The target is a bacterial short subunit dehydrogenase, possibly just one domain of it.

Target sequence: MAKTIFITGATSGFGKLWTEALLQRGYNVVATSRKANAFTALSEKYGDQLLPLQLDITDREAVFAAVNKASEHFGQLDVVINNAGYGVFGAVEEIG

Starting antibody Fv, numbered sequentially along each chain: VH: EVQLVESGGGLVKPGGSLKLSCAASGFYFSYATMSWVRQTPEKRLEWVATINSKGSKIYYPDSVKGRFTISRDNAKNSLYLQMSSLRSEDTAMYYCARYIRASRTSSMLYYWGQGTSVTVSS VL: EIVLTQSPALMAASPGEKVTITCSVSLSISTEGLFWYQQKSETSPKPWIYGASKLISGVPVRFSGSGSGTSYSLTISSMEAEDAATYYCQQESNGLRTFGGGTKLEIK

The two are predicted to dock like this:
């Protein structure tokens, strides 16, 4: 199936650029932010290819639940990019 | 875990109407494209309808166009199929199914429910 | 309407035999729009092969898919008892979808 990238801090300068670059390459993208409605313009442009989540990445249970549900949503989850610089993930993690 | 649970099947006379429901859980339903697919007693699979996440793009094959209406309620995580002017040829097991992207231009019917049975008979 | 014709409709194979199932398409289609499903008795179809040749996660590597244009096939390099099932090809073009008639594969 199409590869799926989970990215935190997706509304910051580099996070926004990475999110759109990944979408342009044909990946499914799960993009997180603490802010509601942070992805309205990207969602209009890329539709269901983008899964926007409002998520506090310091909440370990919520993060693991969101990762699992996002993996089921797209059928797989391949890479986690921790662009926020905090939370339960390292900088980049591959998922089997 | 993804679950798709169909309901609303039954016995109906030709010319009658029936509304099927599908309750979805385990994924972000409001971001998913959904379909109904049926399997006839002869085991043929027939695509019946597709609806995108917003409900703004809807597709039907000619065999049901004008008789069947797919709809969704994203607040209730529910998919529907309103069937009218039913014919004996509509007798089938009706599956709720969910697409996952396979490529830039294609999607696969990846998750299927267990189905609800519709029999159209005098 | 794009018609998919599967052959054979019914076949049996002994353990270890090579199995080939064909799907003929009435108009040339993109390989990205060609899929295969496995269905066992009393269950719903399962995703099996996508993009004509790519295996869904968990599908045994003895399965392969090939083809282009109007001619596609599913191959099992060495039949196992668990492979007994019905296999369906399916195409998607311009928002419209059709299935082949199915090939029922039995173990001898």
């Amino acid at each position: 199936m199409a590869k799926t990238i989970f990215i935190t801090g997706a509304t910051s300068g580099f996070g926004k650029l990475w999110t759109e670059a990944l979408l342009q390459r044909g990946y499914n993208v799960v993009a997180t932010s603490r802010k509601a409605n942070a992805f309205t313009a990207l969602s209009e442009k890329y539709g269901d290819q983008l899964l926007p989540l409002q998520l506090d990445i310091t909440d370990r249970e919520a993060v693991f639940a969101a990762v699992n549900k996002a993996s089921e949503h797209f059928g797989q989850l391949d890479v986690v990019i921790n662009n926020a610089g905090y939370g339960v993930f390292g900088a980049v993690e591959e998922i089997g | 875990e993804v679950q798709l649970v169909e309901s609303g099947g039954g016995l109906v006379k030709p010319g009658g109407s029936l509304k099927l429901s599908c309750a979805a859980s385990g994924f972000y339903f409001s971001y998913a494209t959904m379909s109904w697919v049926r399997q006839t007693p002869e085991k043929r699979l027939e695509w019946v309808a597709t609806i995108n996440s917003k409900g703004s793009k809807i597709y039907y094959p000619d065999s049901v166009k004008g008789r069947f209406t797919i709809s969704r309620d994203n607040a209730k995580n529910s998919l529907y199929l309103q069937m009218s002017s039913l014919r004996s040829e509509d007798t089938a097991m009706y599956y709720c199914a969910r697409y996952i992207r396979a490529s830039r231009t294609s999607s696969m019917l990846y998750y299927w429910g267990q189905g609800t049975s519709v029999t159209v008979s005098s | 309407e794009i018609v998919l014709t599967q052959s054979p409709a019914l076949m049996a194979a002994s353990p270890g035999e090579k199995v080939t199932i064909t799907c003929s398409v009435s108009l040339s289609i993109s390989t990205e729009g060609l899929f295969w499903y496995q269905q066992k008795s009393e269950t719903s179809p399962k995703p099996w092969i996508y993009g004509a040749s790519k295996l869904i996660s968990g599908v045994p590597v003895r399965f392969s898919g090939s083809g282009s244009g109007t001619s596609y096939s599913l191959t099992i390099s060495s039949m196992e008892a668990e492979d007994a099932a019905t296999y369906y090809c399916q195409q998607e073009s311009n928002g419209l979808r059709t299935f082949g008639g199915g090939t029922k594969l039995e173990i001898k």

Nothing here has been tested at the bench: every structure and every effect on binding is a model's prediction.

The first variant is heavy A32F + heavy R104N, and predicted affinity decreases sharply. In the starting design, heavy R104 in CDR-H3 lies against target R25 and G26 and hydrogen-bonds to the backbone of Q24 and R25. Asparagine is probably too short to do the same. Heavy A32 in CDR-H1 only grazes target D48 and H73, and may leave little room for a ring. The variant cannot be placed reliably, so its new contacts are unknown.

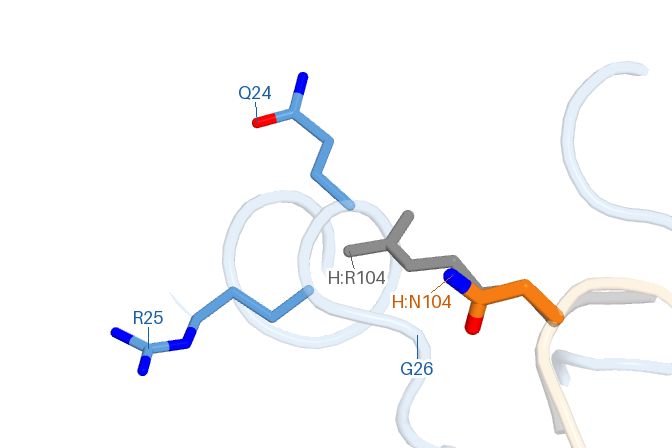
Heavy R104N near target Q24, R25 and G26, with the variant laid onto the earlier pose, the old side chain gray, the new one orange and the target blue. The close-ups each come from a single predicted structure, whose polar contacts are dashed; the text counts only contacts that most of the models share.

Heavy Y31S + heavy Y111M is strongly disfavored by the calculation. The ring of heavy Y31 in CDR-H1 rests on target L51 and P52, a nonpolar patch that serine only brushes. Heavy Y111 in CDR-H3 hydrogen-bonds to the backbone and side chain of target E72, whereas methionine, which has no hydroxyl, finds no lasting partner. Heavy R101 also loses its backbone bond to target A2. Any of these losses could contribute.

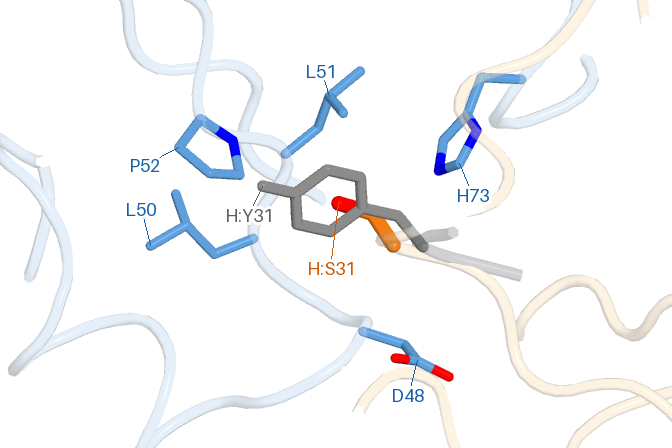
Heavy Y31S beside target D48, L51, P52 and H73.

With heavy Y28V + light Y50S, predicted binding is greatly reduced. Heavy Y28 in CDR-H1 nestles among target L51, L53, K69 and H73, and its backbone hydrogen-bonds to H73. Light Y50, a framework residue, covers target M1 and bonds to its backbone. The model finds no dependable arrangement for the variant, plausibly because valine and serine offer much less surface than the rings they replace.

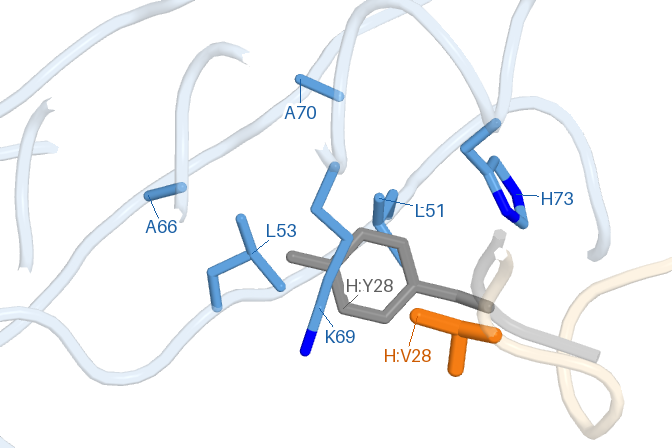
Heavy Y28V among target L51, L53, K69 and H73.

Heavy G26Y + heavy T33S, both in CDR-H1, is predicted to be harmful. Tyrosine at heavy 26 skims target K69 and E72, just as glycine does. Serine at heavy 33 forms backbone and side-chain hydrogen bonds to target D48, which threonine hardly reaches. However, heavy F27 leaves target H73, and heavy Y111 loses its bond to the E72 side chain. The new bonds apparently do not make up for what is lost elsewhere.

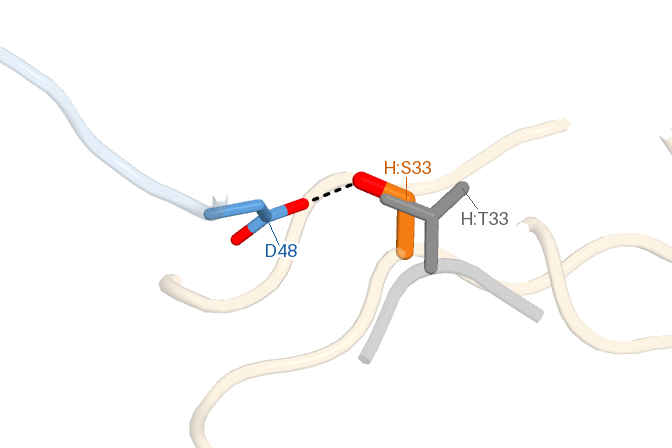
Heavy T33S beside target D48.

Predicted affinity decreases steeply for heavy R98Y + heavy Y111N. These CDR-H3 residues hold the end of a target helix: heavy R98 leans on H73 and bonds to the backbone of E72 and H73, while heavy Y111 bonds to E72. Arginine suits the free carbonyls at such a helix end. A rigid tyrosine and a short asparagine may be unable to reach the same partners, though the modelled complex is too uncertain to show this.

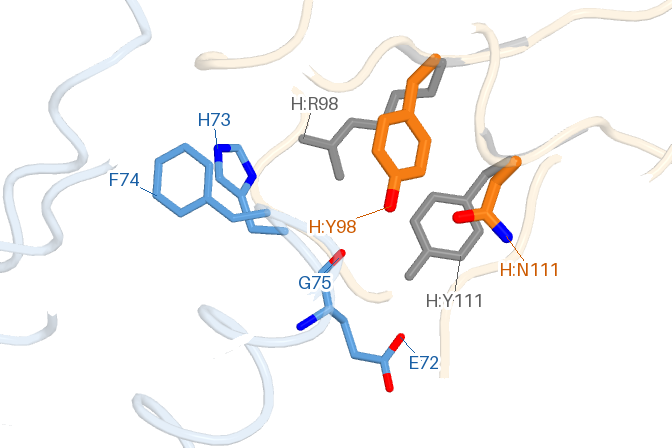
Heavy R98Y + heavy Y111N near target E72, H73, F74 and G75, with the variant laid onto the earlier pose.

The calculation also weighs heavily against heavy G26P + heavy Y28S. Serine at heavy 28 still touches target H73, but gives up L51, L53, K69 and the backbone hydrogen bond. Proline at heavy 26 loses even glycine's faint contact. Nearby, heavy F27 trades target H73 for K69, heavy E1 gains a bond to target E72, and heavy Y111 lies against E72 but loses its bond to that side chain. Uncovering the leucines is a likely cost, and proline may also strain the loop.

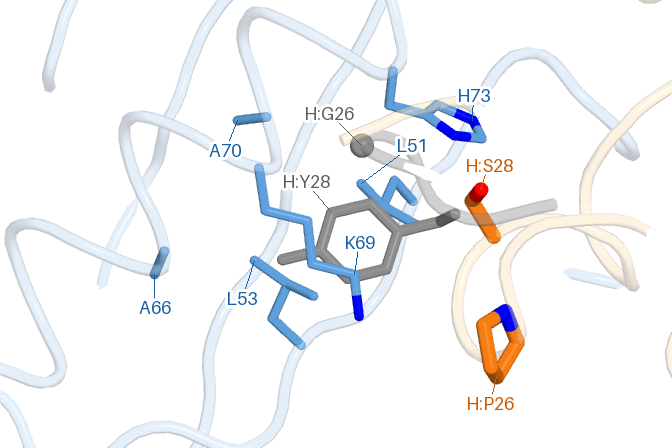
Heavy Y28S + heavy G26P, with target L51, L53, K69 and H73.

Heavy Y28I + light I56M brings a large reduction in predicted binding. Isoleucine keeps heavy 28 hydrophobic, but its branched shape may fit the target's L51, L53 and H73 less well than a flat ring. Light I56 in CDR-L2 sits against target M1. No trustworthy structure emerges for this variant, so neither new side chain can be judged from its contacts.

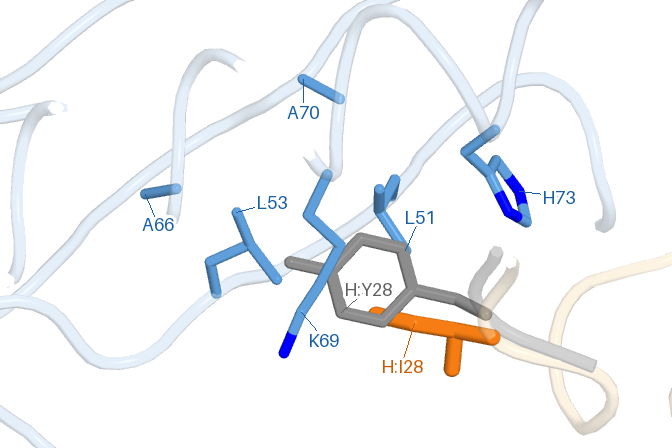
Heavy Y28I with target L51, L53, K69 and H73.

For heavy S30D + heavy T105D, predicted affinity increases. Neither heavy 30 in CDR-H1 nor heavy 105 in CDR-H3 has a persistent contact with the target, before or after, so the contacts do not explain the gain. The aspartates might influence loop shape or offset the positive charge of the binder's nearby arginines, but that is conjecture. Both replacements are carried forward in what is now the current lead.

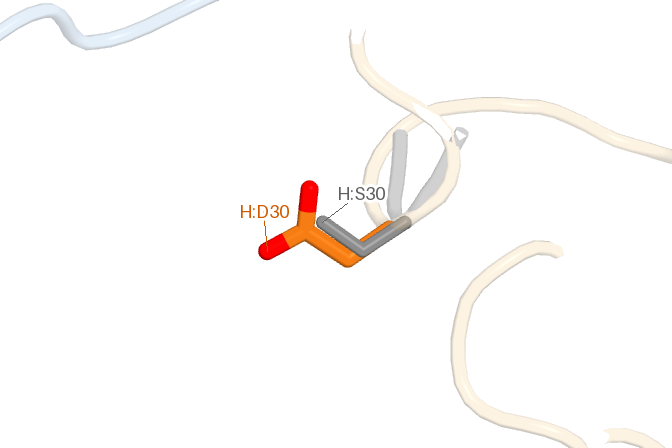
Heavy S30D, with no target residue close enough to be drawn.

Against the current lead, heavy Y99I + heavy I100E in CDR-H3 is predicted to be very harmful. Heavy 99 stays clear of the target with either side chain. Heavy I100 fits against target M1, F74 and G75, and glutamate retains M1 and F74, putting a charge in nonpolar surroundings. The cost of stripping water from that carboxylate is a reasonable explanation. Heavy T33 gains bonds to target D48 and heavy R101 settles against target A2, without rescuing the variant.

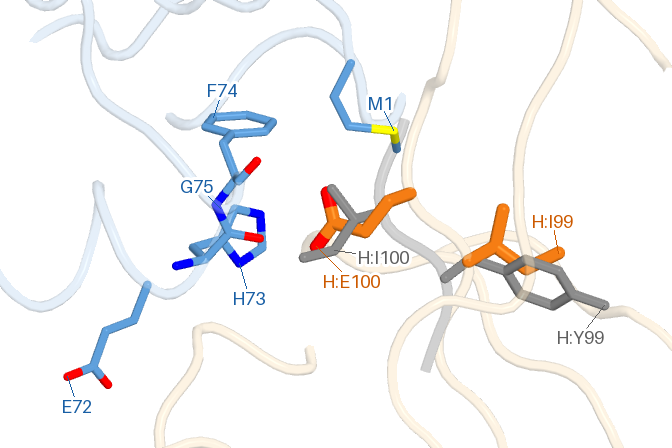
Heavy I100E + heavy Y99I, with target M1, H73, F74 and G75.

Heavy Y31R + heavy A102W is disfavored by a wide margin. In the current lead, heavy Y31 covers target L51 and P52, while heavy A102 in CDR-H3 touches target M1 and pairs backbone to backbone with A2. The variant binds in a different modelled orientation: the arginine meets target Y46 and bonds to D48 and Q49, and the tryptophan bonds to target T40. This suggests that the original fit cannot accommodate the charge, the bulk or both.

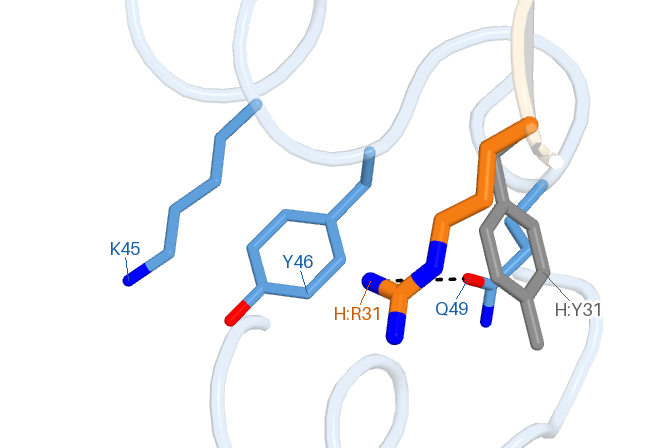
Heavy Y31R near target K45, Y46 and Q49, with the old binder laid onto the new pose.

Predicted binding is reduced by heavy G26Y + heavy R101Q. The tyrosine again only skims target K69 and E72. Heavy R101 in CDR-H3 hydrogen-bonds to target N28 and to the backbones of A2 and G26, and lies along Q49. The shorter, neutral glutamine keeps only the Q49 contact. Heavy T33 takes over from heavy S53 in bonding to target D48, and heavy M108 picks up target M1. Losing the arginine's network probably matters, but heavy G26Y has already appeared in a disfavored pair and may share the cost.

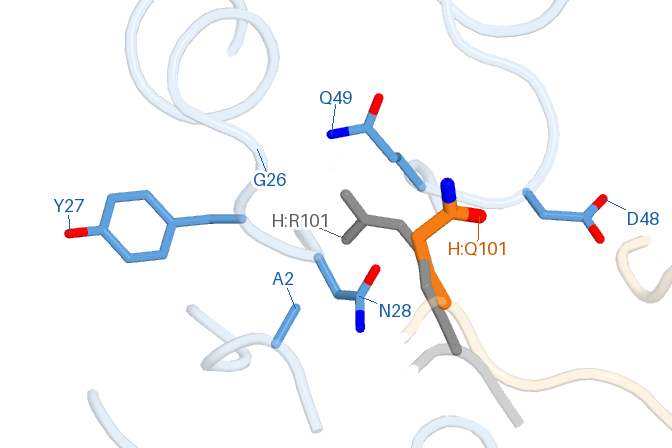
Heavy R101Q among target A2, G26, N28 and Q49.

Heavy S53R + heavy I100P makes predicted affinity decrease drastically. Heavy S53 in CDR-H2 hydrogen-bonds to target D48, and although arginine could complement that acid, it needs much more room. Proline at heavy 100 restricts the backbone and offers less reach toward target M1, F74 and G75. These remain possibilities, since the model does not settle on a binding mode.

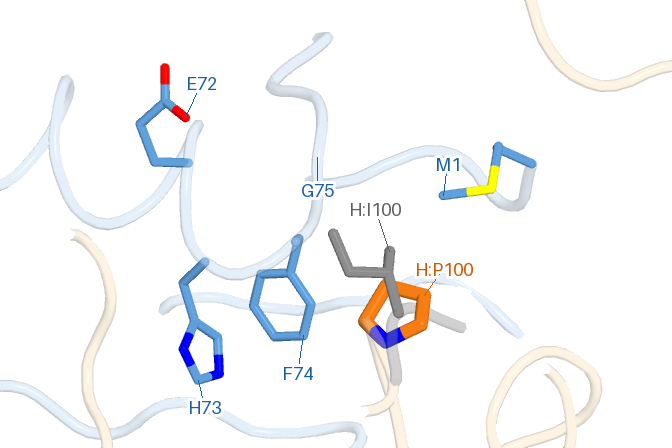
Heavy I100P near target M1, F74 and G75.

The calculation strongly disfavors heavy Y28I + heavy S53F. Here isoleucine keeps target L51, L53, K69 and the backbone bond to H73, but no longer lies against H73. Phenylalanine at heavy 53 exchanges the hydrogen bond to target D48 for contact with G47. Heavy R101 forms a salt bridge with target D48 and abandons G26 and N28, while heavy E1 and T33 gain bonds to target E72 and D48, respectively. The rearranged polar contacts seem a poor substitute for the original fit.

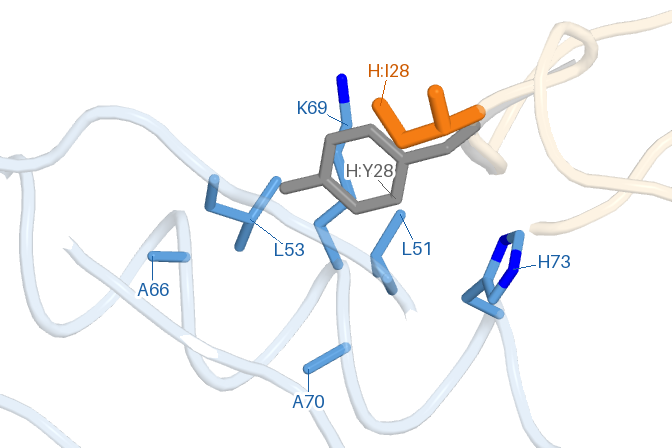
Heavy Y28I surrounded by target L51, L53, K69 and H73.

With heavy Y31V + light Y50W, predicted binding is much reduced. Valine touches target D48 and L51 but loses P52, whose ring makes a natural partner for an aromatic side chain. Tryptophan still covers target M1 but lacks tyrosine's hydrogen bond to its backbone. Heavy T33 again gains bonds to target D48. Staying hydrophobic appears insufficient at one or both positions.

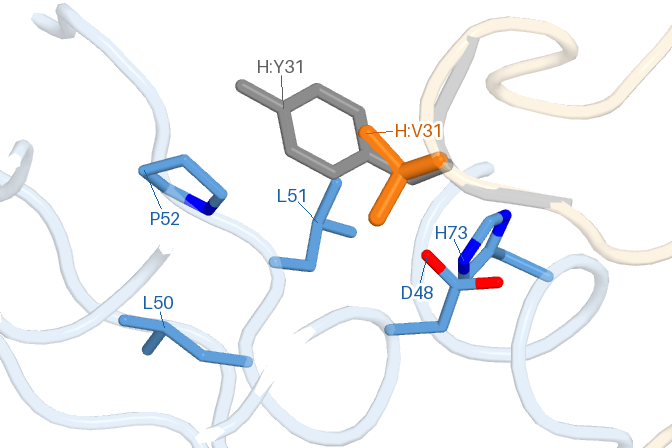
Heavy Y31V next to target D48, L51 and P52.

Heavy R98S + light Y50V is predicted to be severely harmful. In the current lead, heavy R98 rests against target H73 and bonds to its backbone and side chain, whereas serine makes no lasting contact. Valine at light 50 touches target M1 without the hydrogen bond, and heavy Y110 loses its own contact with M1. The hold on both H73 and M1 thus appears to loosen, even as heavy T33 bonds to target D48.

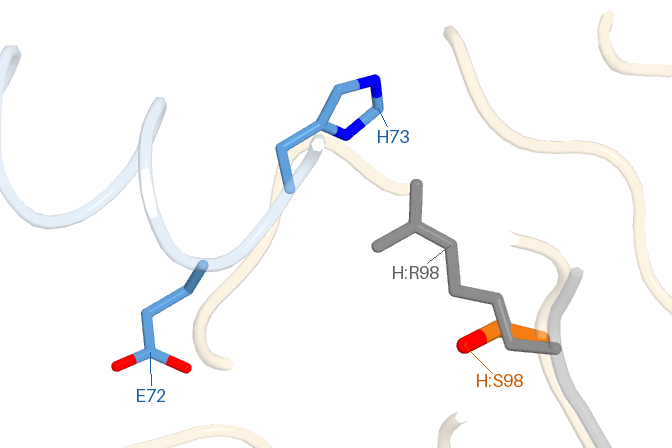
Heavy R98S near target E72 and H73.

Heavy Y99P + light I56M is favored by the calculation, and both replacements join the current lead. Heavy 99 still makes no sustained target contact, and light 56 only grazes target M1 with either side chain. Elsewhere, heavy T33 gains backbone and side-chain bonds to target D48, and heavy S53 adds a backbone bond to it. Heavy R98 stops resting on target H73 but keeps its hydrogen bonds. Proline may steady CDR-H3, although neither replacement is tested alone. The heavy T33 bonds also occur in disfavored variants, so they may help only when the rest of the interface is preserved.

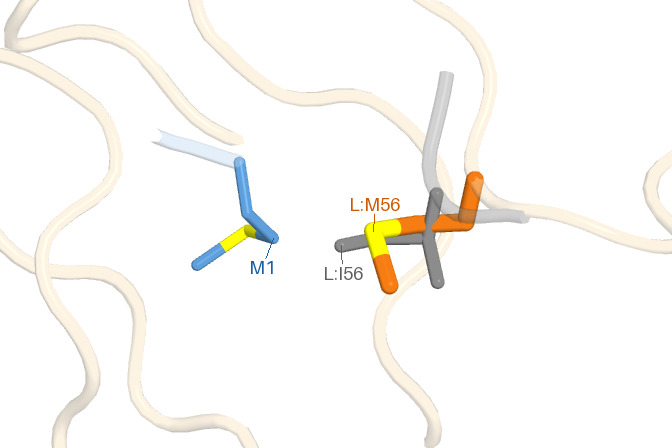
Light I56M near target M1.

The best design overall is heavy S30D + heavy Y99P + heavy T105D + light I56M. Its interface is modelled with confidence, and its predicted binding is greatly improved over the start.

Final sequence: VH: EVQLVESGGGLVKPGGSLKLSCAASGFYFDYATMSWVRQTPEKRLEWVATINSKGSKIYYPDSVKGRFTISRDNAKNSLYLQMSSLRSEDTAMYYCARPIRASRDSSMLYYWGQGTSVTVSS VL: EIVLTQSPALMAASPGEKVTITCSVSLSISTEGLFWYQQKSETSPKPWIYGASKLMSGVPVRFSGSGSGTSYSLTISSMEAEDAATYYCQQESNGLRTFGGGTKLEIK

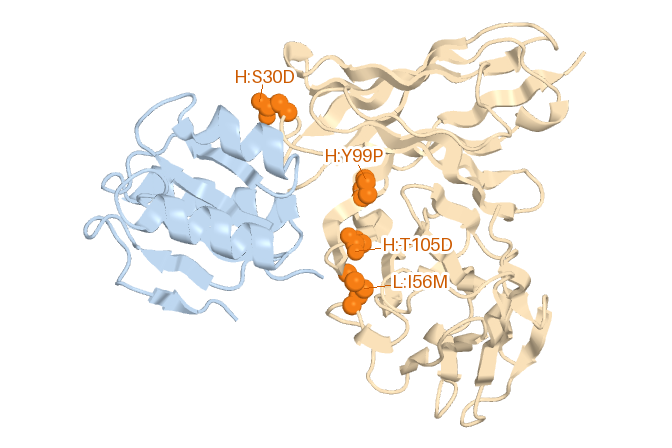
The whole final complex, with the target pale blue, the binder pale orange and the side chains that differ from the start as orange spheres.

The predictions favor a binder that covers the target's nonpolar patches and hydrogen-bonds to the exposed backbone around them. Since every variant pairs two replacements, preferences at single positions are inferences. Tyrosines at heavy 28 and 31 suit the surface formed by target L51, P52, L53, K69 and H73. The helix end at target E72 and H73 is served by arginine at heavy 98 and tyrosine at heavy 111, with heavy F27 alongside. Target M1 calls for nonpolar neighbors: heavy I100, a small heavy A102, heavy M108 and Y110, and light Y50, which also bonds to its backbone. Arginines at heavy 101 and 104 reach target N28 and the backbone from Q24 to G26, while small hydroxyl side chains at heavy 33 and 53 suit target D48.

The calculation disfavors variants that replace these interface tyrosines, shorten the arginines, put charge or proline at heavy 100, add bulk at heavy 32, 53 or 102, or give up glycine at heavy 26. What it favors is keeping the main contact residues and adjusting positions with little or no target contact: aspartates at heavy 30 and 105, and proline at heavy 99 together with methionine at light 56.